The target is peptidase inhibitor I78 from Erythrobacteraceae, possibly just one domain of it: MRIPILTSLALPLAACAGNAEPAETPADRMRQLTGGMCDADAVQNYLGRQANDEIGEEIVEKSGATILRWGPPYSNWTMDYRSNRVNVRYDAAMTITEITCG

Our starting binder is an antibody Fv: VH: EVQLVESGGGLVQPGGSLRLSCAASGFTIRDYFMHWVRQAPGKGLEWVASIVGYSGITSYADSVKGRFTISADTSKNTAYLQMNSLRAEDTAVYYCARGFELFGTDDSDSGALEYWGQGTLVTVSS VL: DIQMTQSPSSLSASVGDRVTITCRASQSIVGGLAWYQQKPGKAPKLLIYSDSNLQSGVPSRFSGSRSGTDFTLTISSLQPEDFATYYCQQEGLLRLGTFGQGTKVEIK

Co-folded model of the target and the binder:
Amino acid sequence: MRIPILTSLALPLAACAGNAEPAETPADRMRQLTGGMCDADAVQNYLGRQANDEIGEEIVEKSGATILRWGPPYSNWTMDYRSNRVNVRYDAAMTITEITCG
Amino acid sequence: EVQLVESGGGLVQPGGSLRLSCAASGFTIRDYFMHWVRQAPGKGLEWVASIVGYSGITSYADSVKGRFTISADTSKNTAYLQMNSLRAEDTAVYYCARGFELFGTDDSDSGALEYWGQGTLVTVSS
Amino acid sequence: DIQMTQSPSSLSASVGDRVTITCRASQSIVGGLAWYQQKPGKAPKLLIYSDSNLQSGVPSRFSGSRSGTDFTLTISSLQPEDFATYYCQQEGLLRLGTFGQGTKVEIK
Repeated sequence: MRIPILTSLALPLAACAGNAEPAETPADRMRQLTGGMCDADAVQNYLGRQANDEIGEEIVEKSGATILRWGPPYSNWTMDYRSNRVNVRYDAAMTITEITCG
Repeated sequence: EVQLVESGGGLVQPGGSLRLSCAASGFTIRDYFMHWVRQAPGKGLEWVASIVGYSGITSYADSVKGRFTISADTSKNTAYLQMNSLRAEDTAVYYCARGFELFGTDDSDSGALEYWGQGTLVTVSS
Repeated sequence: DIQMTQSPSSLSASVGDRVTITCRASQSIVGGLAWYQQKPGKAPKLLIYSDSNLQSGVPSRFSGSRSGTDFTLTISSLQPEDFATYYCQQEGLLRLGTFGQGTKVEIK
């Protein structure tokens, strides 16, 4: 039986600076678990928040995505699907109204 | 035809103030993000400030926060940059640019600056 | 802040040459990247948005691409009118990202 959230995976070490490996972040764990795939359910608590660049970075981190696409009101997105992309729509008051993957 | 025309630049002493104007035509600034970007002589481009035309929400670069104020008057279709406590390093050509359309239907347009004004020169010198 | 480092800072090339300009982000960016052309005494002109989308009216000899934190602007066959300085910029919603320092392209 696997321990679901206490599995201490060795972080890939890209740095050669001889410093201690940083502690694994929640985002690193999510990416390991999902393979970098977006999980929009993990970020629905951002609905109603004011859209800004800092909130966008949080949404990318917590969804496990690697890229974000902003959606102005009434805009249409391309029909291409990307499993690593989180889409964040806002209204004219800059309030987040919809968060999806694709 | 979309046009942006900046005005209000000039020579000012350190510690002084100037107000730049960006008169827009061919579109309604209420429906767009509007930006100021500056370029010091012989240097690259630096974002300064942004405003959402409809809501009036603003954002500023750290280098100008507390000294500069961006605003918009939708009845005049004009954006403004109030610059206070000016310093020599604020010397630049200041461009007004149009960003995102708030009520647009376009896909994949994501914060790039399609339309720019001609720029107005601000010189801060003792 | 994310730093955008362009290389080379300048280059000289002949008409017909393939020119490549690179912009490297100091860390991963979550949004797209834009490329601008600026001629002396003129405002910048948008060439490429969202990494690789060609702006309307821009010649098809221009293209953009992304690989991790590296972004590339390519001019497949340099023309005399392509003499300019080129800037990359991290796109943003309200707080726009940093511009690269620029790459000056000179025609031999």

Numbering is sequential along each chain. H: and L: mark the antibody's heavy and light chains, and unprefixed residues belong to the target. Every structure here is computed, and every effect comes from assessing a predicted interface rather than from measurement.

The site combines the hydrophobic residues Trp70, Tyr90 and Met94 with a helix carrying Asp53 and the loop from Pro72 to Trp77. CDR-H1 and CDR-H2 gather around Met94, CDR-H3 meets the loop, CDR-L1 reaches Val60 and Leu68, and the CDR-L3 backbone hydrogen-bonds to Asp53.

## Candidate 1

We begin with H:E101M/L:L93H. In CDR-H3, H:Glu101 only grazes Pro72. In CDR-L3, L:Leu93 nestles against Ala51, Trp70, Tyr90 and Met94, with a backbone hydrogen bond to Asp53.

Following these replacements, the complex shows impaired predicted binding. No reliable pose emerges. Polar histidine may suit those hydrophobic neighbors poorly, but we cannot separate the two changes.

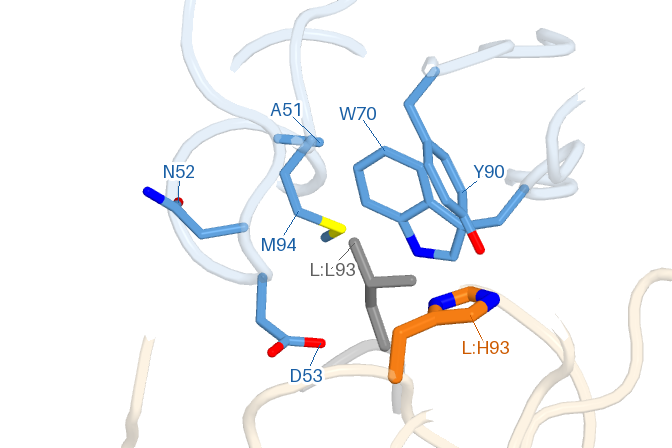
L:L93H, laid onto the earlier pose near Trp70, Tyr90 and Met94, with the old side chain gray, the new one orange and target residues blue. Here and below, any dashes link polar atoms that lie close in one sampled model; a bond that most other predictions lack is treated as absent in the text.

## Candidate 2

Next comes H:E101S/H:T105S, both in CDR-H3. The glutamate skims Pro72, and the threonine skims Tyr74, Ser75 and Asn76.

The computed effect on binding is positive, making this the incumbent, our best design so far. The pose shifts: H:Ser101 makes a backbone hydrogen bond to Tyr90, H:Ser105 stays peripheral, and H:Phe103 leaves Tyr74. Smaller side chains may let the loop resettle, though neither replacement can claim the credit alone.

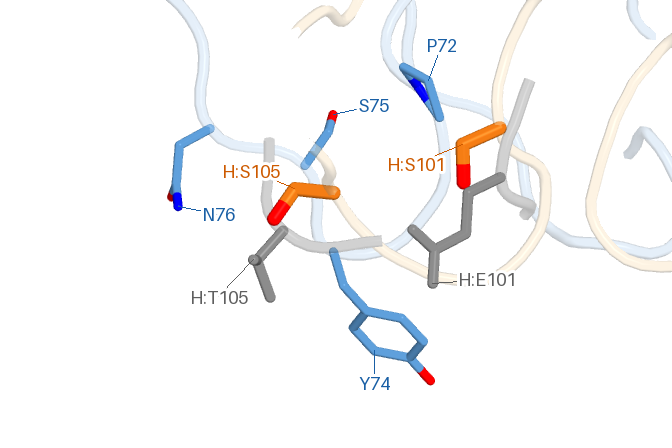
H:E101S/H:T105S beside Pro72, Tyr74, Ser75 and Asn76.

## Candidate 3

H:F100R replaces a CDR-H3 ring that rests on Trp70 and Pro72.

Relative to the incumbent, predicted binding improves greatly, and we carry the arginine forward. It keeps Trp70 and gives up Pro72, while L:Leu94 gains contact with Asn52. A positive charge can sit favorably against a tryptophan ring, which is one plausible explanation.

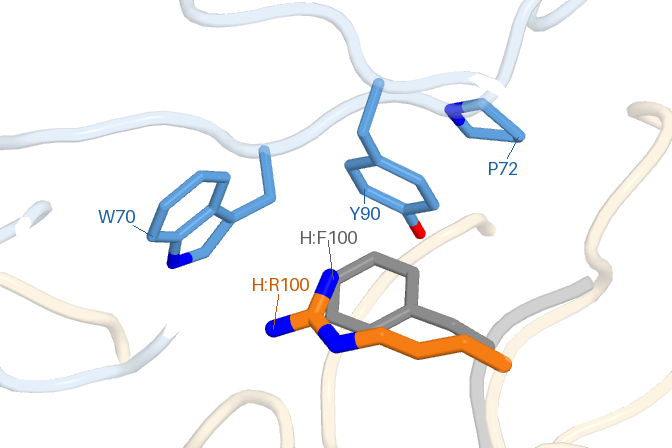
H:F100R with Trp70, Pro72 and Tyr90.

## Candidate 4

Now consider H:F103Y/L:L93A. H:Phe103, in CDR-H3, leans on Ala92, and L:Leu93 holds its earlier contacts plus Asn52.

This variant is predicted to bind far less strongly than the incumbent. It has no dependable pose. Alanine probably leaves a gap where leucine fits, although the added tyrosine hydroxyl could also contribute.

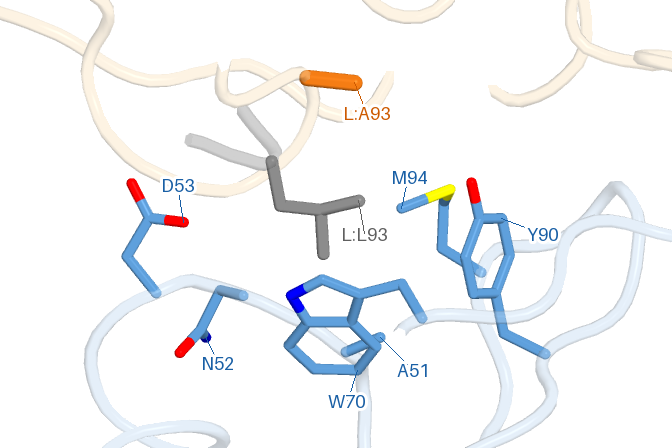
L:L93A among Ala51, Trp70, Tyr90 and Met94.

## Candidate 5

H:F33P takes us to CDR-H1, where the phenylalanine lies against Tyr90 and Met94.

Our model estimates that it sharply diminishes binding. The complex cannot be placed with confidence. Proline restricts the backbone and removes an amide hydrogen, so it may distort the loop's base.

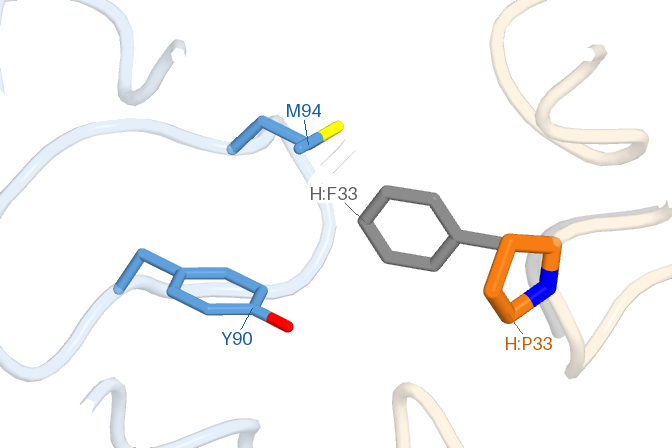
H:F33P next to Tyr90 and Met94.

## Candidate 6

H:S55T adds a methyl group in CDR-H2, where serine brushes Ala92, Ala93 and Met94.

Following this replacement, predicted binding is essentially unchanged, so we keep serine. Threonine settles against Ala93, and elsewhere L:Asp51 forms a salt bridge with Arg82. Apparently these added contacts are worth little.

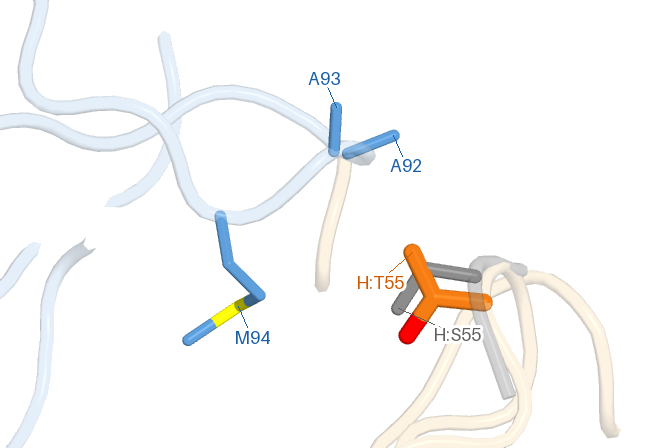
H:S55T alongside Ala92, Ala93 and Met94.

## Candidate 7

L:R95Y alters CDR-L3. The arginine lies against Asp53, hydrogen-bonds to it through the backbone, and forms a salt bridge with Glu54.

The modelled effect on binding is negative, and the incumbent stays. Tyrosine preserves both Asp53 interactions, without the salt bridge. A bulky, rigid ring may be awkward on this acidic surface.

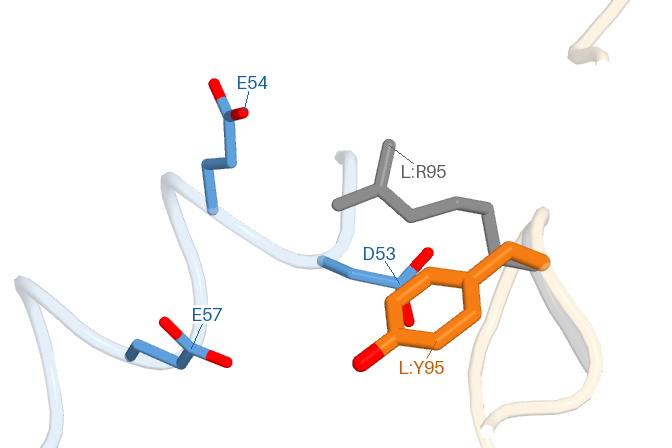
L:R95Y facing Asp53, Glu54 and Glu57.

## Candidate 8

With H:F33N/L:R95K, we replace the ring on Tyr90 and Met94 along with the arginine on Asp53 and Glu54.

Against the incumbent, predicted binding deteriorates badly. Asparagine finds no lasting contact, and lysine retains only the backbone bond to Asp53. H:Phe103 regains Tyr74, while L:Leu94 loses Asn52. A polar residue at H:33 may be unwelcome near hydrophobic neighbors, but lysine could share the blame.

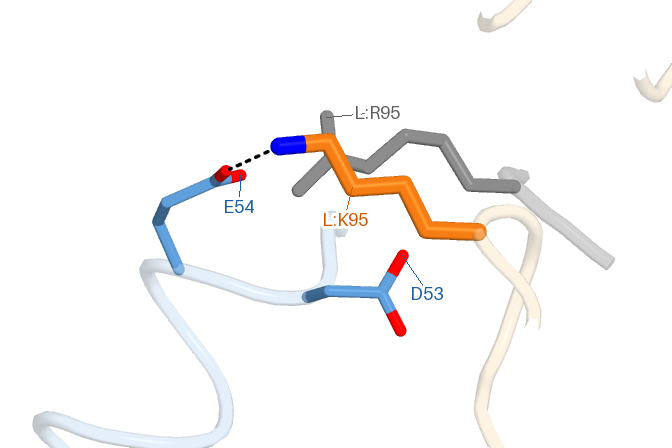
L:R95K near Asp53 and Glu54.

## Candidate 9

L:R95Q puts a neutral amide in place of that same arginine, which contacts Asp53 and pairs with Glu54.

It seems from the prediction that this variant binds about as strongly as the incumbent, which we retain. Glutamine keeps both Asp53 interactions. The salt bridge therefore looks dispensable, suggesting that tyrosine's trouble is its shape.

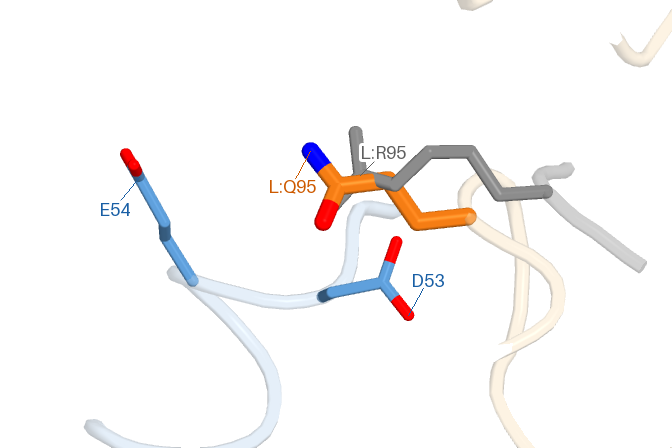
L:R95Q near Asp53 and Glu54.

## Candidate 10

H:F33P/L:R95Y combines two replacements we have met, removing the ring on Tyr90 and Met94 and the arginine on Asp53 and Glu54.

Our model estimates that the pair greatly diminishes binding. No trustworthy pose appears, as with proline alone, so tyrosine offers no rescue.

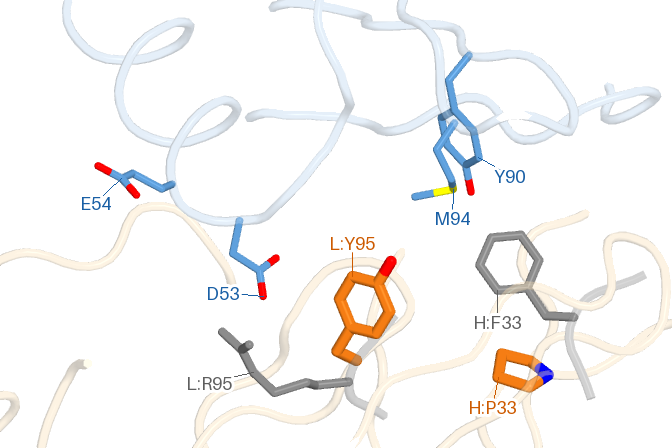
H:F33P/L:R95Y with Asp53, Glu54, Tyr90 and Met94.

## Candidate 11

L:L93R changes only the leucine seated among Ala51, Asn52, Trp70, Tyr90 and Met94.

Following this replacement, the complex shows severely impaired predicted binding. Its pose becomes uncertain, and here we can attribute the loss to one position. The pocket probably cannot accommodate a long, charged side chain, even with Asp53 nearby.

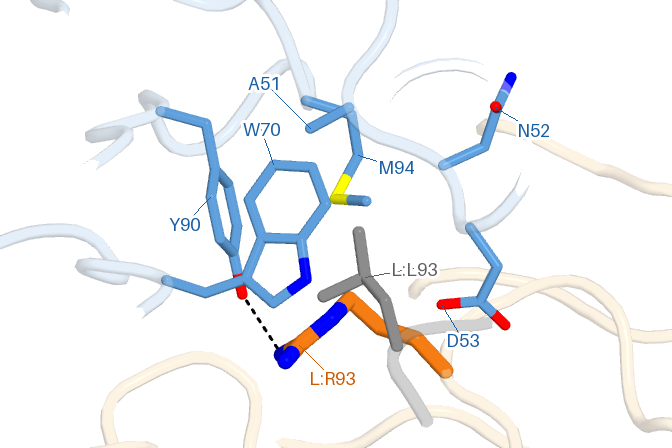
L:L93R amid Asp53, Trp70, Tyr90 and Met94.

## Candidate 12

In H:S55R/L:L93I, we replace the serine at the edge of Ala92, Ala93 and Met94, and swap the pocket leucine for its isomer.

The predicted effect on binding is strongly negative. Arginine rests on Ala93. Isoleucine keeps most of leucine's contacts, trading Ala51 for Asp53. The contacts hardly explain so large a drop; either isoleucine's branching or arginine's bulk and charge might be responsible.

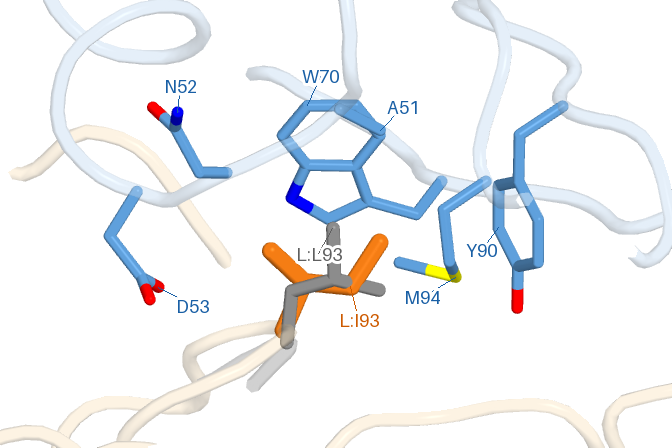
L:L93I amid Ala51, Asp53, Trp70, Tyr90 and Met94.

## Candidate 13

Take H:F33L/L:G31Q. H:Phe33 sits on Tyr90 and Met94, while L:Gly31, in CDR-L1, scarcely reaches Leu68.

Relative to the incumbent, computed binding improves, and both replacements go forward. Glutamine now lies against Trp70, while leucine makes no persistent target contact. The new Trp70 contact may help, though neither change is tested alone. Direct contact from H:33 appears optional, so proline and asparagine may instead disturb the antibody's local structure.

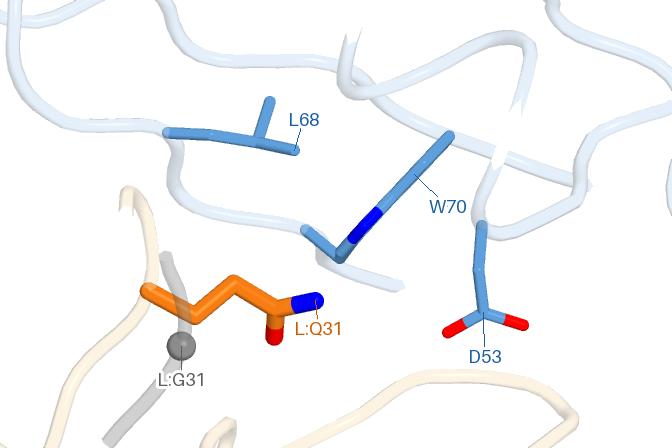
L:G31Q with Asp53, Leu68 and Trp70.

## Candidate 14

H:D106E/H:D109G returns to CDR-H3, where H:Asp106 grazes Asn76 and H:Asp109 rests on Ser75.

This variant is expected to bind about as strongly as the incumbent, so both aspartates stay. Glutamate has no stable contact, and glycine only brushes Arg69, Trp70 and Trp77. Meanwhile H:Asp107 picks up Pro72 and Ser75, and L:Gln31 picks up Leu68, perhaps offsetting the losses.

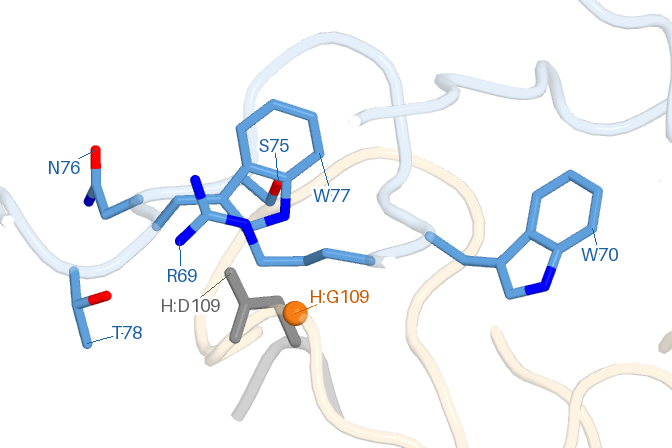
H:D109G near Arg69, Trp70, Ser75 and Trp77.

## Candidate 15

L:Q31W/L:G92Q enlarges the glutamine on Trp70 and a CDR-L3 glycine that just reaches Asp53.

Our model estimates that the pair does not appreciably change binding, and the incumbent stands. Tryptophan lies against Asp53 and Glu57 instead of Trp70, and the new glutamine also meets Asp53. This may simply exchange one useful contact for others.

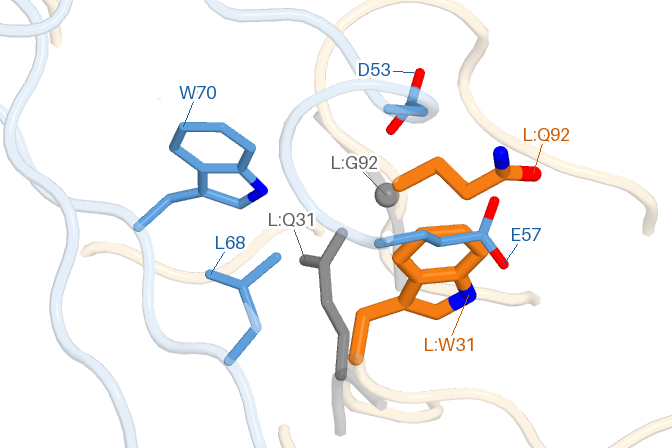
L:Q31W/L:G92Q with Asp53, Glu57, Leu68 and Trp70.

## What the target wants

The best design is candidate 13, carrying H:F33L/H:F100R/H:E101S/H:T105S/L:G31Q: VH: EVQLVESGGGLVQPGGSLRLSCAASGFTIRDYLMHWVRQAPGKGLEWVASIVGYSGITSYADSVKGRFTISADTSKNTAYLQMNSLRAEDTAVYYCARGRSLFGSDDSDSGALEYWGQGTLVTVSS VL: DIQMTQSPSSLSASVGDRVTITCRASQSIVQGLAWYQQKPGKAPKLLIYSDSNLQSGVPSRFSGSRSGTDFTLTISSLQPEDFATYYCQQEGLLRLGTFGQGTKVEIK

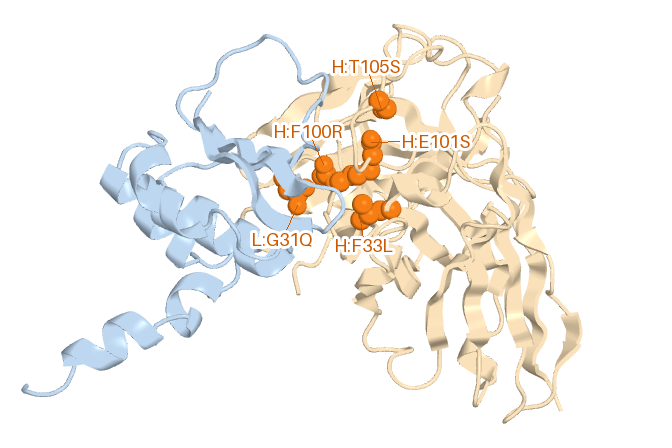
The whole final complex, with the target pale blue, the binder pale orange and side chains that differ from the start as orange spheres.

Its predicted binding is far better than at the start, with moderate confidence in the interface.

The predictions favor leucine at L:93, filling the pocket of Trp70, Tyr90 and Met94, with the backbone from L:93 to L:95 bonding to Asp53. They favor arginine at H:100, which in the final model lies against Trp70 and hydrogen-bonds to its backbone. Serines at H:101 and H:105 are supported as a pair, as are leucine at H:33 and glutamine at L:31. A flexible polar side chain, arginine or glutamine, serves at L:95.

Around this core, H:Val52 and H:Ile57 cover Met94, H:Tyr54, H:Leu102 and H:Phe103 cover Ala92, and L:Val30 meets Val60 and Leu68, though none is tested individually.

The predictions argue against proline at H:33, tyrosine at L:95 and, above all, disturbing L:Leu93: arginine there loses by itself, and histidine, alanine and isoleucine each appear only in losing pairs.